Learning from a nanobody against UPF0235 protein A3E88_03555

The target is UPF0235 protein A3E88_03555 from Legionellales bacterium RIFCSPHIGHO2_12_FULL_35_11, a member of a protein family whose function is uncharacterised. The sequence used here may be one domain of it.

Target sequence: MKSDLQLKIYLQPGAKKSEIVGKHGECVKIKVQSQPVDGKANEALINFLSEKFSIAKSSISITAGLKSRFKTICIKNCDEQCGIQIQKILNGEL

The site centres on the target's strand S3 to K8. Around it lie strand residues C27, V28, T63, A64, T72, K76 and C78, helix residues E80, G83, I84, I86, Q87 and L90, and loop residues M1, E26, G65, L66 and D79. It is a mixed surface: greasy side chains such as L5, L7 and L90 sit among positive ones (K8, K76) and negative ones (D4, E26, D79, E80).

The binder is a nanobody of 122 residues, numbered sequentially along the chain.

Starting binder sequence: QVQLQESGGGLVQAGGSLRLSCAASGSISRSDAMGWYRQAPGKEREFVATITRGGSTDYADSVKGRFTISRDNAKNTVYLQMNSLKPEDTAVYYCAVAKALGGPVISRPAYWGQGTQVTVSS

Predicted starting complex, target first:
């Protein structure tokens, strides 16, 4: 069975560079280098996650919070090893 | 582990309402969420809504304001109240338990029900 992974993100646009900052409540805080407008910030987030997790952009969608800093991200077709790698990246182990 | 049984699906006219129920048997961790996903013909399964044991909710933007998820922790049952239904909401609706991976930031739907059909006619 194909499996999806859900991530809870607190997104901060307008940063000098994109980076994973750390835990922010029940989210992970991510800064992105983008103009502080919803469409640009969302695009920058997807690009950053695609590069950081080494997964296709088409596997990443924002399922909730398109106009909010609090975002729910779905990563489609993310098998067990994909999930372990993402968990390690978000926890700073890689 | 966990077994999930959906009910409440059916045929409804556009603009109408429907309430789905999902009863869970087995143990659900305090950090795990219960929720609903749906799959329309020819499309991939998509997130609809989740609720944690503590009552924190999350909704796909496409259903926000129309659907309400709720939970009865004593009965291990989750509900999805669907109002203002549209033909685009036609899908098989699956109940799921999403297991947290090392905390609430990351979760994975791990247990699935059999699905219940919702058909919204124009």
């Amino acid at each position: 069975m194909k499996s999806d992974l859900q991530l809870k993100i607190y997104l901060q646009p307008g940063a000098k560079k994109s980076e994973i900052v750390g835990k922010h409540g029940e989210c992970v805080k991510i800064k992105v280098q983008s103009q502080p407008v919803d469409g640009k910030a969302n695009e920058a987030l997807i690009n950053f996650l695609s590069e950081k997790f080494s997964i296709a952009k088409s596997s990443i969608s924002i399922t909730a919070g398109l106009k909010s800093r609090f975002k729910t991200i779905c990563i489609k077709n993310c098998d067990e090893q994909c999930g372990i790698q993402i968990q390690k990246i978000l926890n700073g182990e890689l | 582990q966990v077994q999930l049984q959906e009910s409440g699906g059916g045929l409804v006219q556009a603009g109408g309402s429907l309430r789905l129920s999902c009863a869970a048997s087995g143990s659900i961790s305090r950090s795990d969420a219960m929720g609903w996903y749906r799959q329309a013909p020819g499309k991939e399964r998509e997130f609809v809504a989740t609720i944690t044991r503590g009552g924190s909710t999350d909704y796909a933007d496409s259903v926000k304001g129309r659907f309400t998820i709720s939970r009865d922790n004593a009965k291990n049952t989750v509900y999805l109240q669907m109002n203002s239904l549209k033909p685009e909401d036609t899908a098989v609706y699956y109940c799921a338990v999403a297991k947290a991976l090392g905390g609430p930031v990351i979760s994975r739907p791990a247990y699935w029900g059999q699905g219940t059909q919702v058909t919204v006619s124009s």

In the starting design, CDR3 does most of the work. The backbones of V105 and S107 hydrogen-bond with those of the target's K8 and Q6, and I106 sits against L5, L7, Q87 and L90. Outside CDR3, D58 hydrogen-bonds to T72, E44 pairs with K76, and D61 reaches the backbone of G65 and L66.

Every structure and every verdict on binding below is the output of computation, and nothing here has been measured. Each variant is compared with the parent, meaning the best design so far.

The first edit is P104L, in CDR3. In the parent, P104 rests against the target's E26. Tighter or looser predicted binding after P104L?

Prediction: Looser. The parent stays as it was. The model gives no trustworthy placement for L104, so there are no new contacts to compare and the reason stays open.

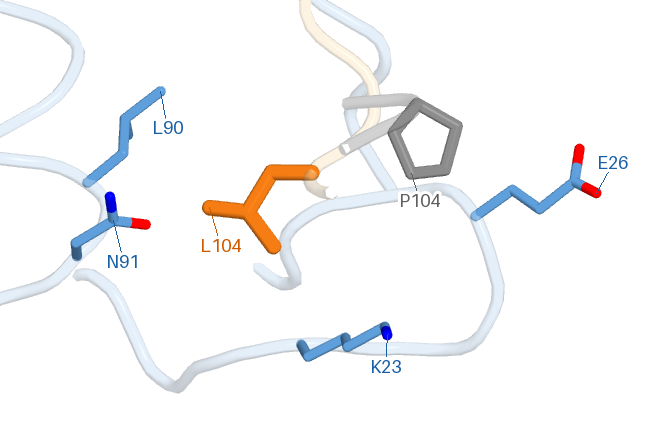
P104L laid onto the earlier design's pose, with the old side chain in gray, the new one in orange and the target's K23, E26, L90 and N91 in blue. Throughout, dashed lines are the polar contacts of just the one model drawn; the description keeps to bonds found in a majority of the models.

Next come two CDR3 edits together, L101G and I106V. The backbone of L101 hydrogen-bonds to the target's Q87, while I106 packs against L5, L7, Q87 and L90. I hope you don't mind my asking, but does this pair reduce how well the binder holds onto the target?

Prediction: Yes, the hold is reduced, and the parent is kept. The variant's pose is too uncertain to read contacts from. Both edits remove greasy bulk, which may be the cause, but the pair doesn't show which one matters.

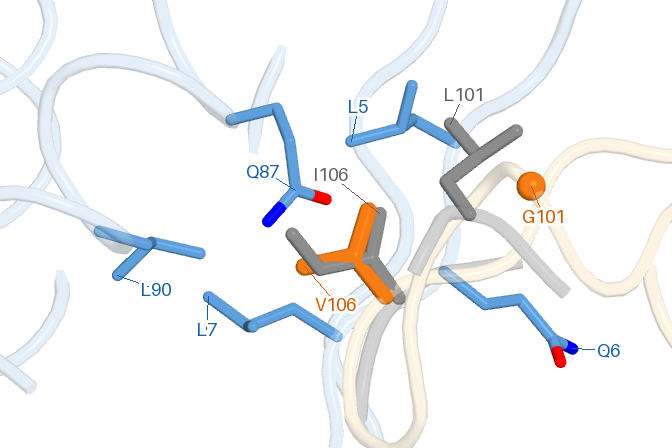
The edits I106V and L101G, with the target's L5, Q6, L7, Q87 and L90.

I106Y changes the same central CDR3 residue, I106, which lies against the target's L5, L7, Q87 and L90. Is it true that I106Y would leave binding to the target unaffected?

Prediction: No, binding would drop. The parent carries on unchanged. Y106 has no reliable modelled position. A likely reason is that tyrosine is larger than isoleucine and brings a polar hydroxyl to a mostly greasy patch.

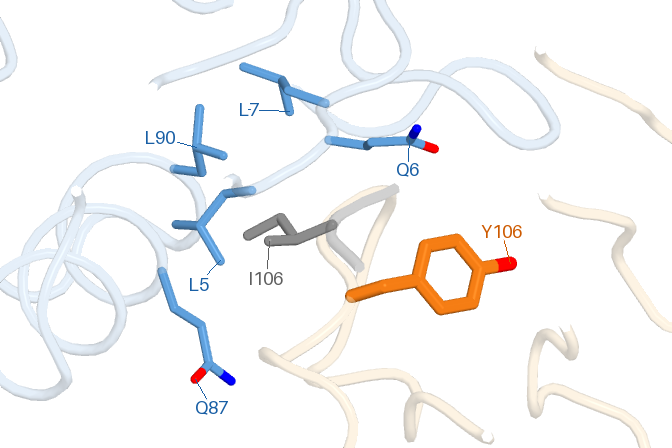
The edit I106Y, with the target's L5, Q6, L7, Q87 and L90.

This variant joins P104Y and R108N, both in CDR3. P104 touches the target's E26. R108 does more: its side chain hydrogen-bonds to S3 and to the backbone of C78 and D79, and it packs on L5. Is predicted binding lost with P104Y and R108N?

Prediction: Yes, binding declines, and neither edit is carried forward. Again the model cannot settle on a pose. Asparagine is shorter than arginine and uncharged, so it probably cannot replace all that R108 does, though P104Y may share the blame.

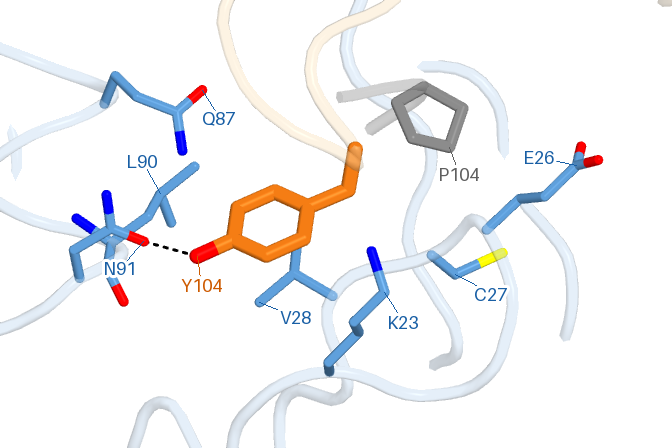
The edit P104Y, with the target's K23, E26, C27, V28, Q87, L90 and N91.

Now G102L and R108K, again both in CDR3. G102 only grazes the target's Q87. R108 has the same contacts as before, with S3, L5 and the backbone of C78 and D79. Please excuse the basic question, but what does this pair do to affinity for the target?

Prediction: Reduces it. The parent remains. No dependable contacts can be listed for either new residue. Lysine keeps the positive charge of arginine, so charge alone may not be enough at 108, but the added bulk of L102 could equally be at fault.

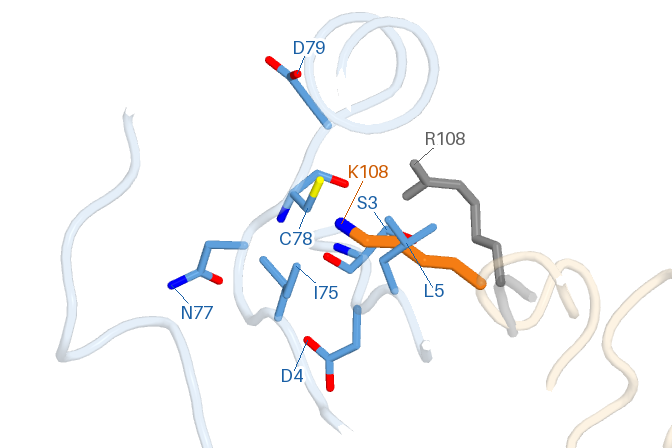
R108K laid onto the earlier design's pose, with the target's S3, D4, L5, I75, N77, C78 and D79.

P109V sits near the end of CDR3, where P109 makes only slight contact with the target's D4. Tighter or looser predicted binding after P109V?

Prediction: Neither, really. The variant comes out level with the parent, which is kept. V109 gains a hydrogen bond between its backbone and that of D4, and R108 now packs on S3. Meanwhile I106 loses its packing on L5, L7 and Q87. The gains and losses plausibly cancel.

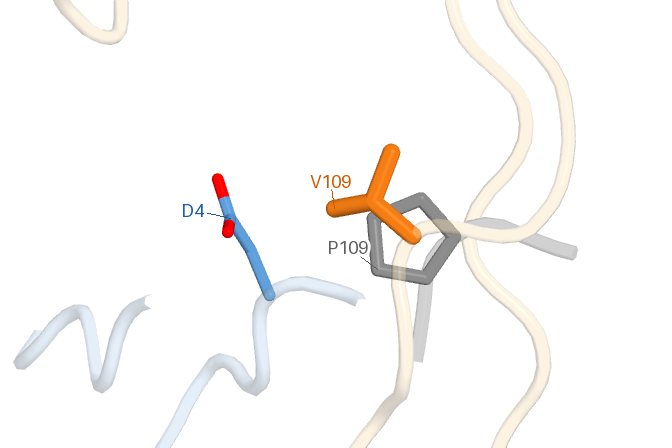
The edit P109V, with the target's D4.

S107W replaces a small polar residue in the middle of CDR3. S107 meets the target only through its backbone, which hydrogen-bonds with that of Q6. I hope you don't mind my asking, but does S107W reduce how well the binder holds onto the target?

Prediction: No, the hold becomes firmer, and by a large margin. S107W is carried forward into a new parent. The backbone pairing with Q6 survives, and the W107 side chain now lies against K8. The likely gain is the broad aromatic surface, where serine offered almost none.

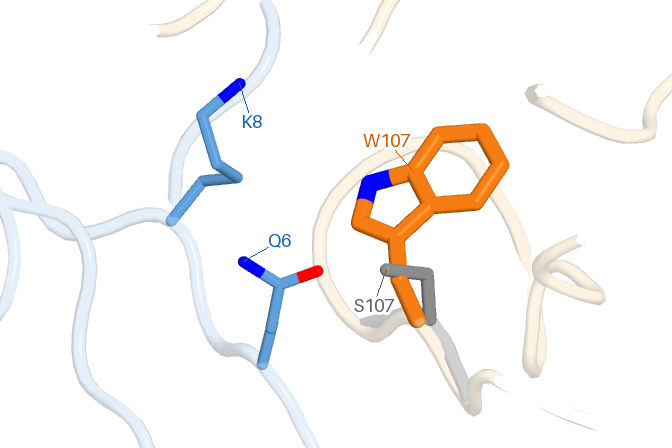
The edit S107W, with the target's Q6 and K8.

W107Y tries a different aromatic at that position. In the parent, W107 pairs with the backbone of the target's Q6 and packs on K8. Is it true that W107Y would leave binding to the target unaffected?

Prediction: No, binding would drop. W107 stays. Y107 shows the same contacts with Q6 and K8, so the contacts don't explain the loss. Tyrosine's smaller ring may simply cover less.

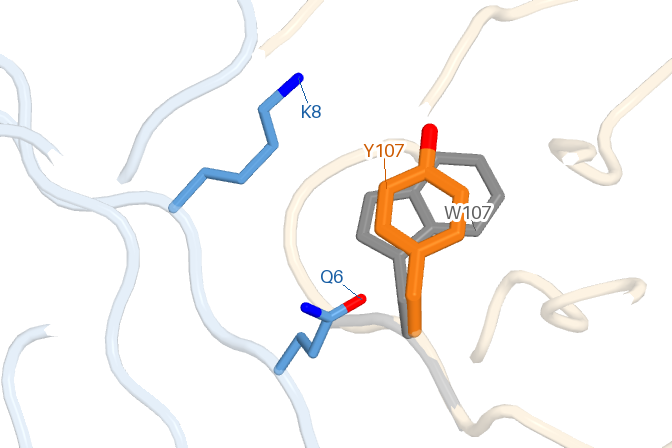
The edit W107Y, with the target's Q6 and K8.

D58I moves to CDR2, where the side chain of D58 hydrogen-bonds to the target's T72. Is predicted binding lost with D58I?

Prediction: Yes, binding declines sharply, and the parent keeps D58. I58 has no placement worth trusting. Isoleucine's side chain has neither charge nor hydrogen-bonding ability, so the link to T72 cannot be remade, which probably accounts for at least part of the fall.

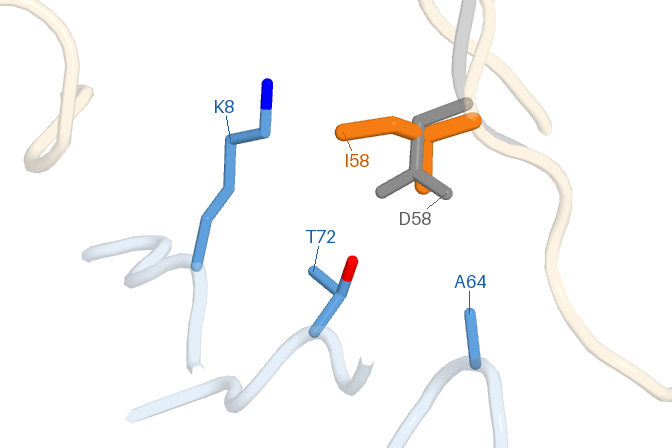
The edit D58I, with the target's K8, A64 and T72.

This variant pairs V105M with R108F in CDR3. V105 shares backbone hydrogen bonding with the target's K8 and packs on C27 and V28. In this parent, R108 packs on L5 and hydrogen-bonds to the backbone of C78 and D79. Please excuse the basic question, but what do these edits do to affinity for the target?

Prediction: Raise it. Both edits join the parent. M105 keeps the pairing with K8 and spreads over K23, E26, C27 and V28. F108 gives up the hydrogen bonds but packs on S3, L5, D79 and E80. Elsewhere, R45 forms a salt bridge with D4, K99 forms one with E80, and L101 reaches G83. Wider packing is a plausible reason, but the pair can't say which edit earns the gain.

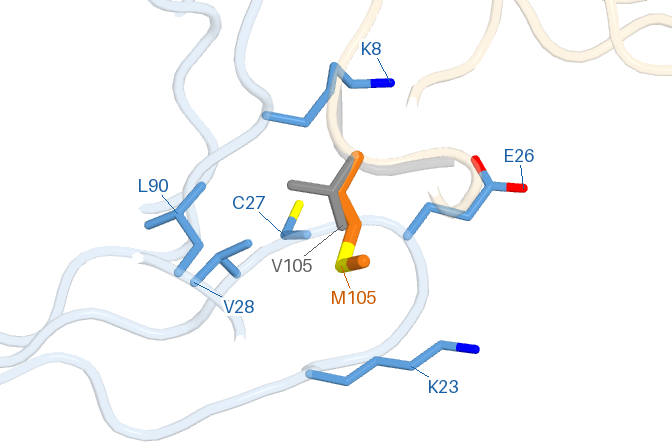
The edit V105M, with the target's K8, K23, E26, C27, V28 and L90.

W107Y and F108R are made together on the new parent. W107 now has just its backbone pairing with the target's Q6, and F108 packs on S3, L5, D79 and E80. Tighter or looser predicted binding after W107Y and F108R?

Prediction: Looser. W107 and F108 both stay. Y107 keeps Q6 and adds packing on K8. R108 hydrogen-bonds to the backbone of D4, C78 and D79 and packs on L5. However, both salt bridges, R45 with D4 and K99 with E80, disappear, as does the contact between L101 and G83. Those losses probably outweigh the new hydrogen bonds, though the two edits can't be separated here.

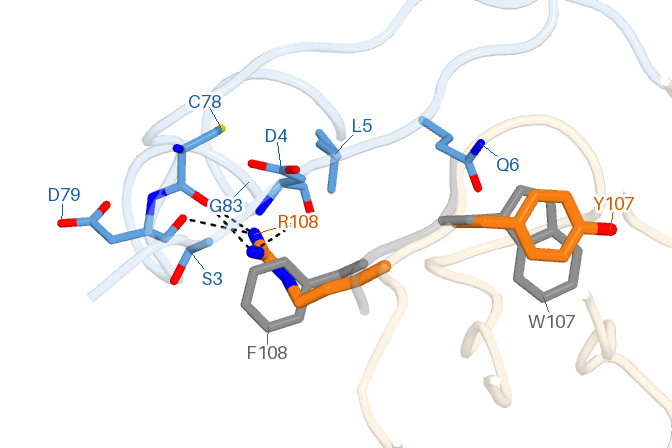
The edits F108R and W107Y, with the target's S3, D4, L5, Q6, C78, D79 and G83.

I106L and P109V come next, both in CDR3. I106 packs on the target's L5, L7, Q87 and L90. P109 hydrogen-bonds to S3 through its backbone and packs on D4. I hope you don't mind my asking, but does this pair reduce how well the binder holds onto the target?

Prediction: No, the hold becomes firmer, and both edits are carried forward. L106 still covers L5, L7 and Q87, and trades L90 for I86. V109 keeps its earlier contacts and adds backbone pairing with D4. W112 also gains a hydrogen bond to S3 and packing on D4, while Y37 loses its hydrogen bond to Q6 and M105 leaves K23. The extra contacts around S3 and D4 may explain the gain, but credit can't be divided between the edits.

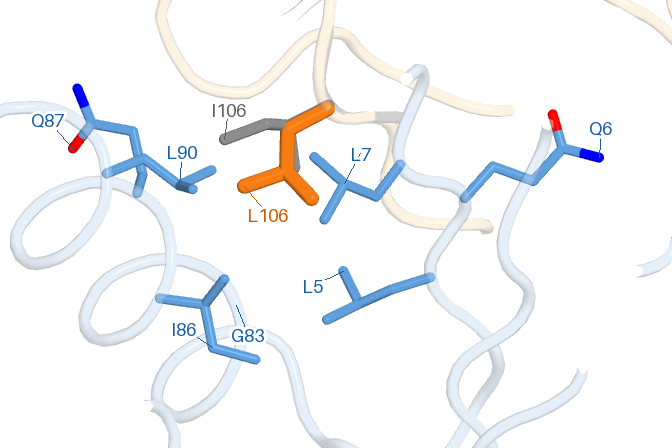
The edit I106L, with the target's L5, Q6, L7, G83, I86, Q87 and L90.

G102F and F108G swap a small residue for a large one and a large one for a small one, both in CDR3. G102 just skims the target's Q87, and F108 packs on S3, L5, D79 and E80. Is it true that these edits would leave binding to the target unaffected?

Prediction: No, binding would drop, and by a lot. The parent is retained. The model finds no firm pose for the variant. Glycine has no side chain to replace the phenylalanine ring, a likely part of the loss, although bulky F102 may also contribute.

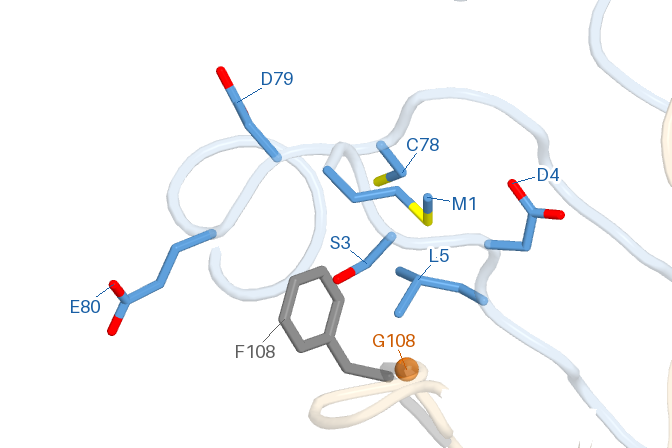
The edit F108G, with the target's M1, S3, D4, L5, C78, D79 and E80.

Y59F is in CDR2 and removes only a hydroxyl. Y59 comes no more than marginally close to the target's A64. Is predicted binding lost with Y59F?

Prediction: No, it's preserved. The result is about level, and the parent keeps Y59. F59 has the same faint contact with A64, and M105 regains K23. A residue so far from the target probably has little to lose when its hydroxyl goes.

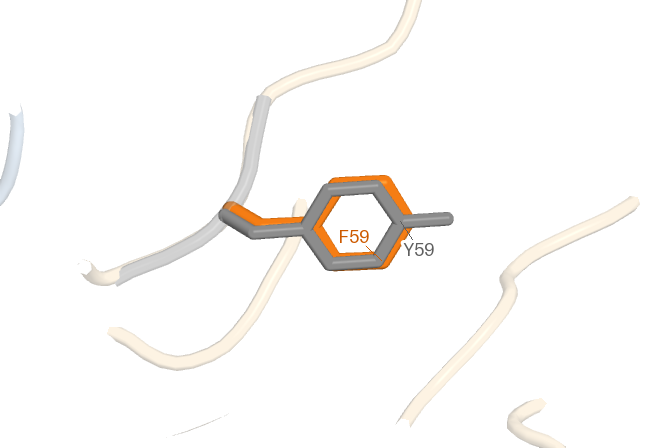
The edit Y59F, with no target residue close enough to be drawn.

V109F enlarges the valine near the end of CDR3. V109 hydrogen-bonds through its backbone to the target's S3 and D4, and its side chain packs on D4. Please excuse the basic question, but what does V109F do to affinity for the target?

Prediction: Reduces it. V109 remains in the parent. F109 keeps the pairing with D4 but loses S3, and packs on Q6 instead. W112 gives up S3 and D4 for M1, while R45 gains a hydrogen bond to the backbone of K2 and M105 regains K23. The larger ring probably disturbs the neighbouring contacts around S3 and D4.

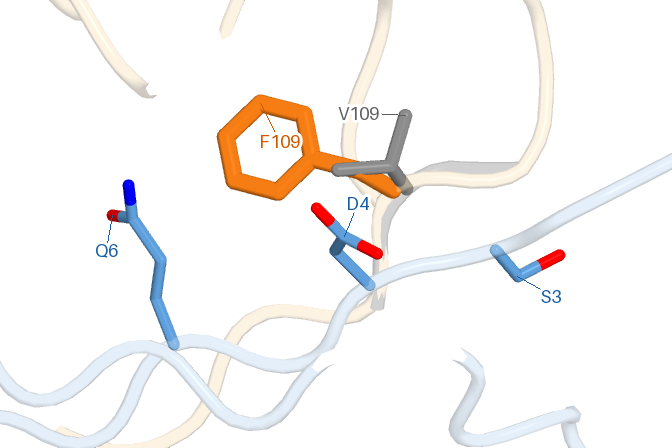
The edit V109F, with the target's S3, D4 and Q6.

T50G and D58M are both in CDR2. T50 is barely within reach of the target's Q6. D58 now forms a salt bridge with K8 as well as its hydrogen bond to T72. Tighter or looser predicted binding after T50G and D58M?

Prediction: Looser, by a wide margin. The parent is unchanged. G50 has no lasting contact with the target. M58 packs on K8 but makes neither the salt bridge nor the hydrogen bond to T72, and Y37 regains its hydrogen bond to Q6. Methionine carries no charge to answer that of K8, a probable cause, with T50G as a possible accomplice.

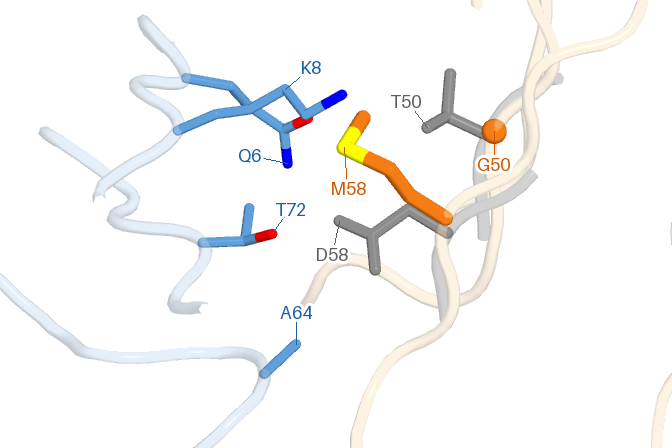
The edits D58M and T50G, with the target's Q6, K8, A64 and T72.

F108R is now made alone. F108 packs on the target's S3, L5, D79 and E80. I hope you don't mind my asking, but does F108R reduce how well the binder holds onto the target?

Prediction: Yes, the hold is greatly reduced, and F108 stays. R108 is hardly idle: it hydrogen-bonds to S3 and to the backbone of C78 and D79, and packs on S3 and L5. S56 also gains a hydrogen bond to E26. Lost are the salt bridge from D58 to K8 and the packing of E44 on K76 and of L101 on G83. The new polar contacts apparently don't repay the lost aromatic packing and these wider losses.

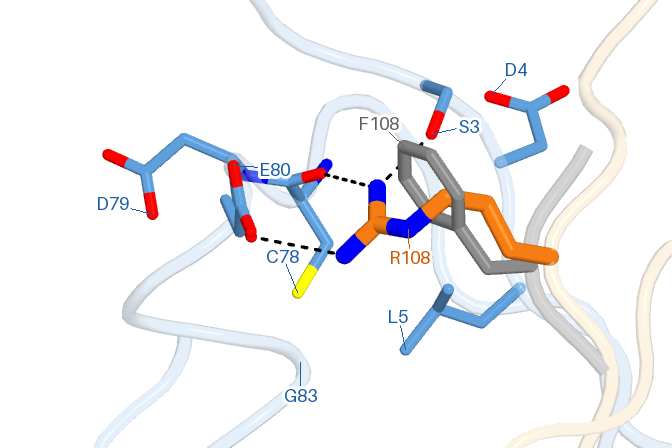
The edit F108R, with the target's S3, D4, L5, C78, D79, E80 and G83.

V109Y puts another large aromatic at 109, where V109 pairs through its backbone with the target's S3 and D4 and packs on D4. Is it true that V109Y would leave binding to the target unaffected?

Prediction: No, binding would drop a long way. The parent keeps V109. Y109 holds both backbone links, but its side chain packs on Q6 rather than D4. W112 leaves S3 and D4 for M1, R45 shifts to M1 and the backbone of K2, and the salt bridge between D58 and K8 is gone. Size is again the likely problem, since the valine is much smaller.

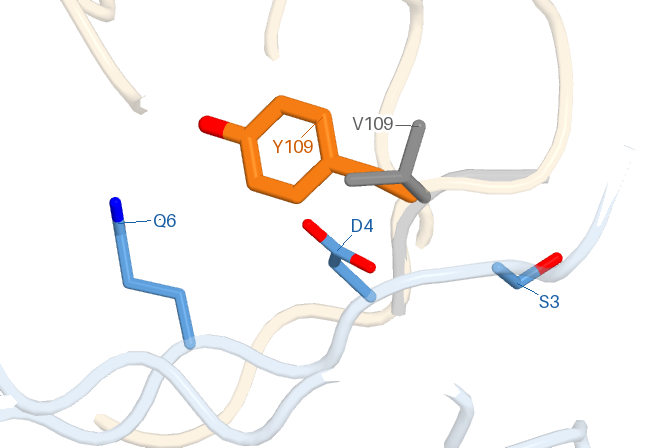
The edit V109Y, with the target's S3, D4 and Q6.

L101V and W107M are both in CDR3. L101 packs on the target's G83 and Q87, and W107 pairs with the backbone of Q6. Is predicted binding lost with L101V and W107M?

Prediction: Yes, binding declines sharply, and neither edit is kept. V101 packs on I84 and Q87, and M107 keeps the pairing with Q6. M105 regains K23, but D58 loses K8, F108 loses L5 and W112 loses its hydrogen bond to S3. Methionine lacks tryptophan's aromatic surface, a possible reason, yet L101V may matter too.

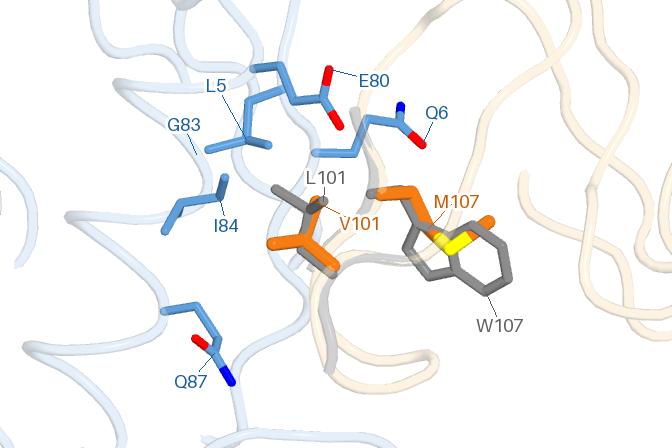
The edits L101V and W107M, with the target's L5, Q6, E80, G83, I84 and Q87.

The best design overall is therefore the last parent, which carries V105M, I106L, S107W, R108F and P109V. Its binding is predicted to be far better than the start's, with a confidently modelled interface.

Final binder sequence: QVQLQESGGGLVQAGGSLRLSCAASGSISRSDAMGWYRQAPGKEREFVATITRGGSTDYADSVKGRFTISRDNAKNTVYLQMNSLKPEDTAVYYCAVAKALGGPMLWFVAYWGQGTQVTVSS

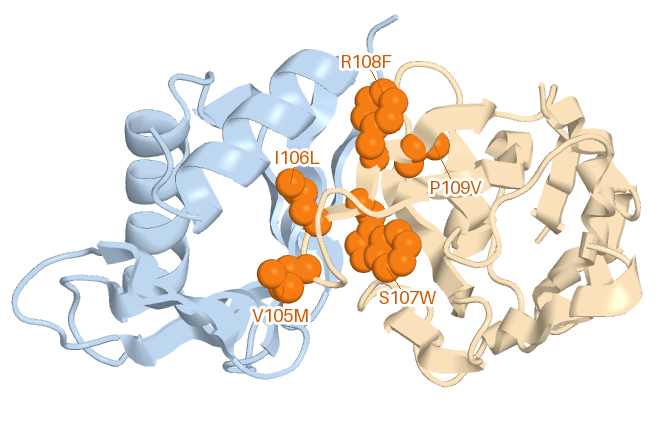
The whole final complex, with the target in pale blue, the binder in pale orange and the side chains that differ from the start as orange spheres.

What does this target want from a binder? The predictions favor a CDR3 that pairs its backbone with the target's strand S3 to K8 while filling the space around it with well-sized side chains. At 107 they favor tryptophan: serine and tyrosine each do worse in single swaps, and methionine fares badly in a pair. At 108 they favor phenylalanine against S3, L5, D79 and E80. Arginine does far worse there when tested alone, despite its hydrogen bonds.

At 106, facing L5 and L7, a greasy, unbranched-ring-free side chain of leucine or isoleucine size looks best. Tyrosine fails alone and valine fails in a pair, while leucine's advantage over isoleucine is unproven because it arrived with P109V. At 109, valine suits the contacts with S3 and D4, and phenylalanine and tyrosine are both too much. M105 is promising beside E26, C27 and V28, but it was never tested apart from R108F.

In CDR2, the predictions favor an acid at 58, where D58 answers K8 and T72. Isoleucine alone is very costly, and methionine is too when paired with T50G. The salt bridge to K8 is also missing from several of the weakest variants, though that is an association, not proof.

Proline at 104 is worth keeping, since leucine alone does worse. L101 and G102 also look better left alone, with less certainty, because they were changed only in pairs. Above all, the predictions warn against judging an edit by its own new contacts: a residue can gain hydrogen bonds while the contacts around it fall away.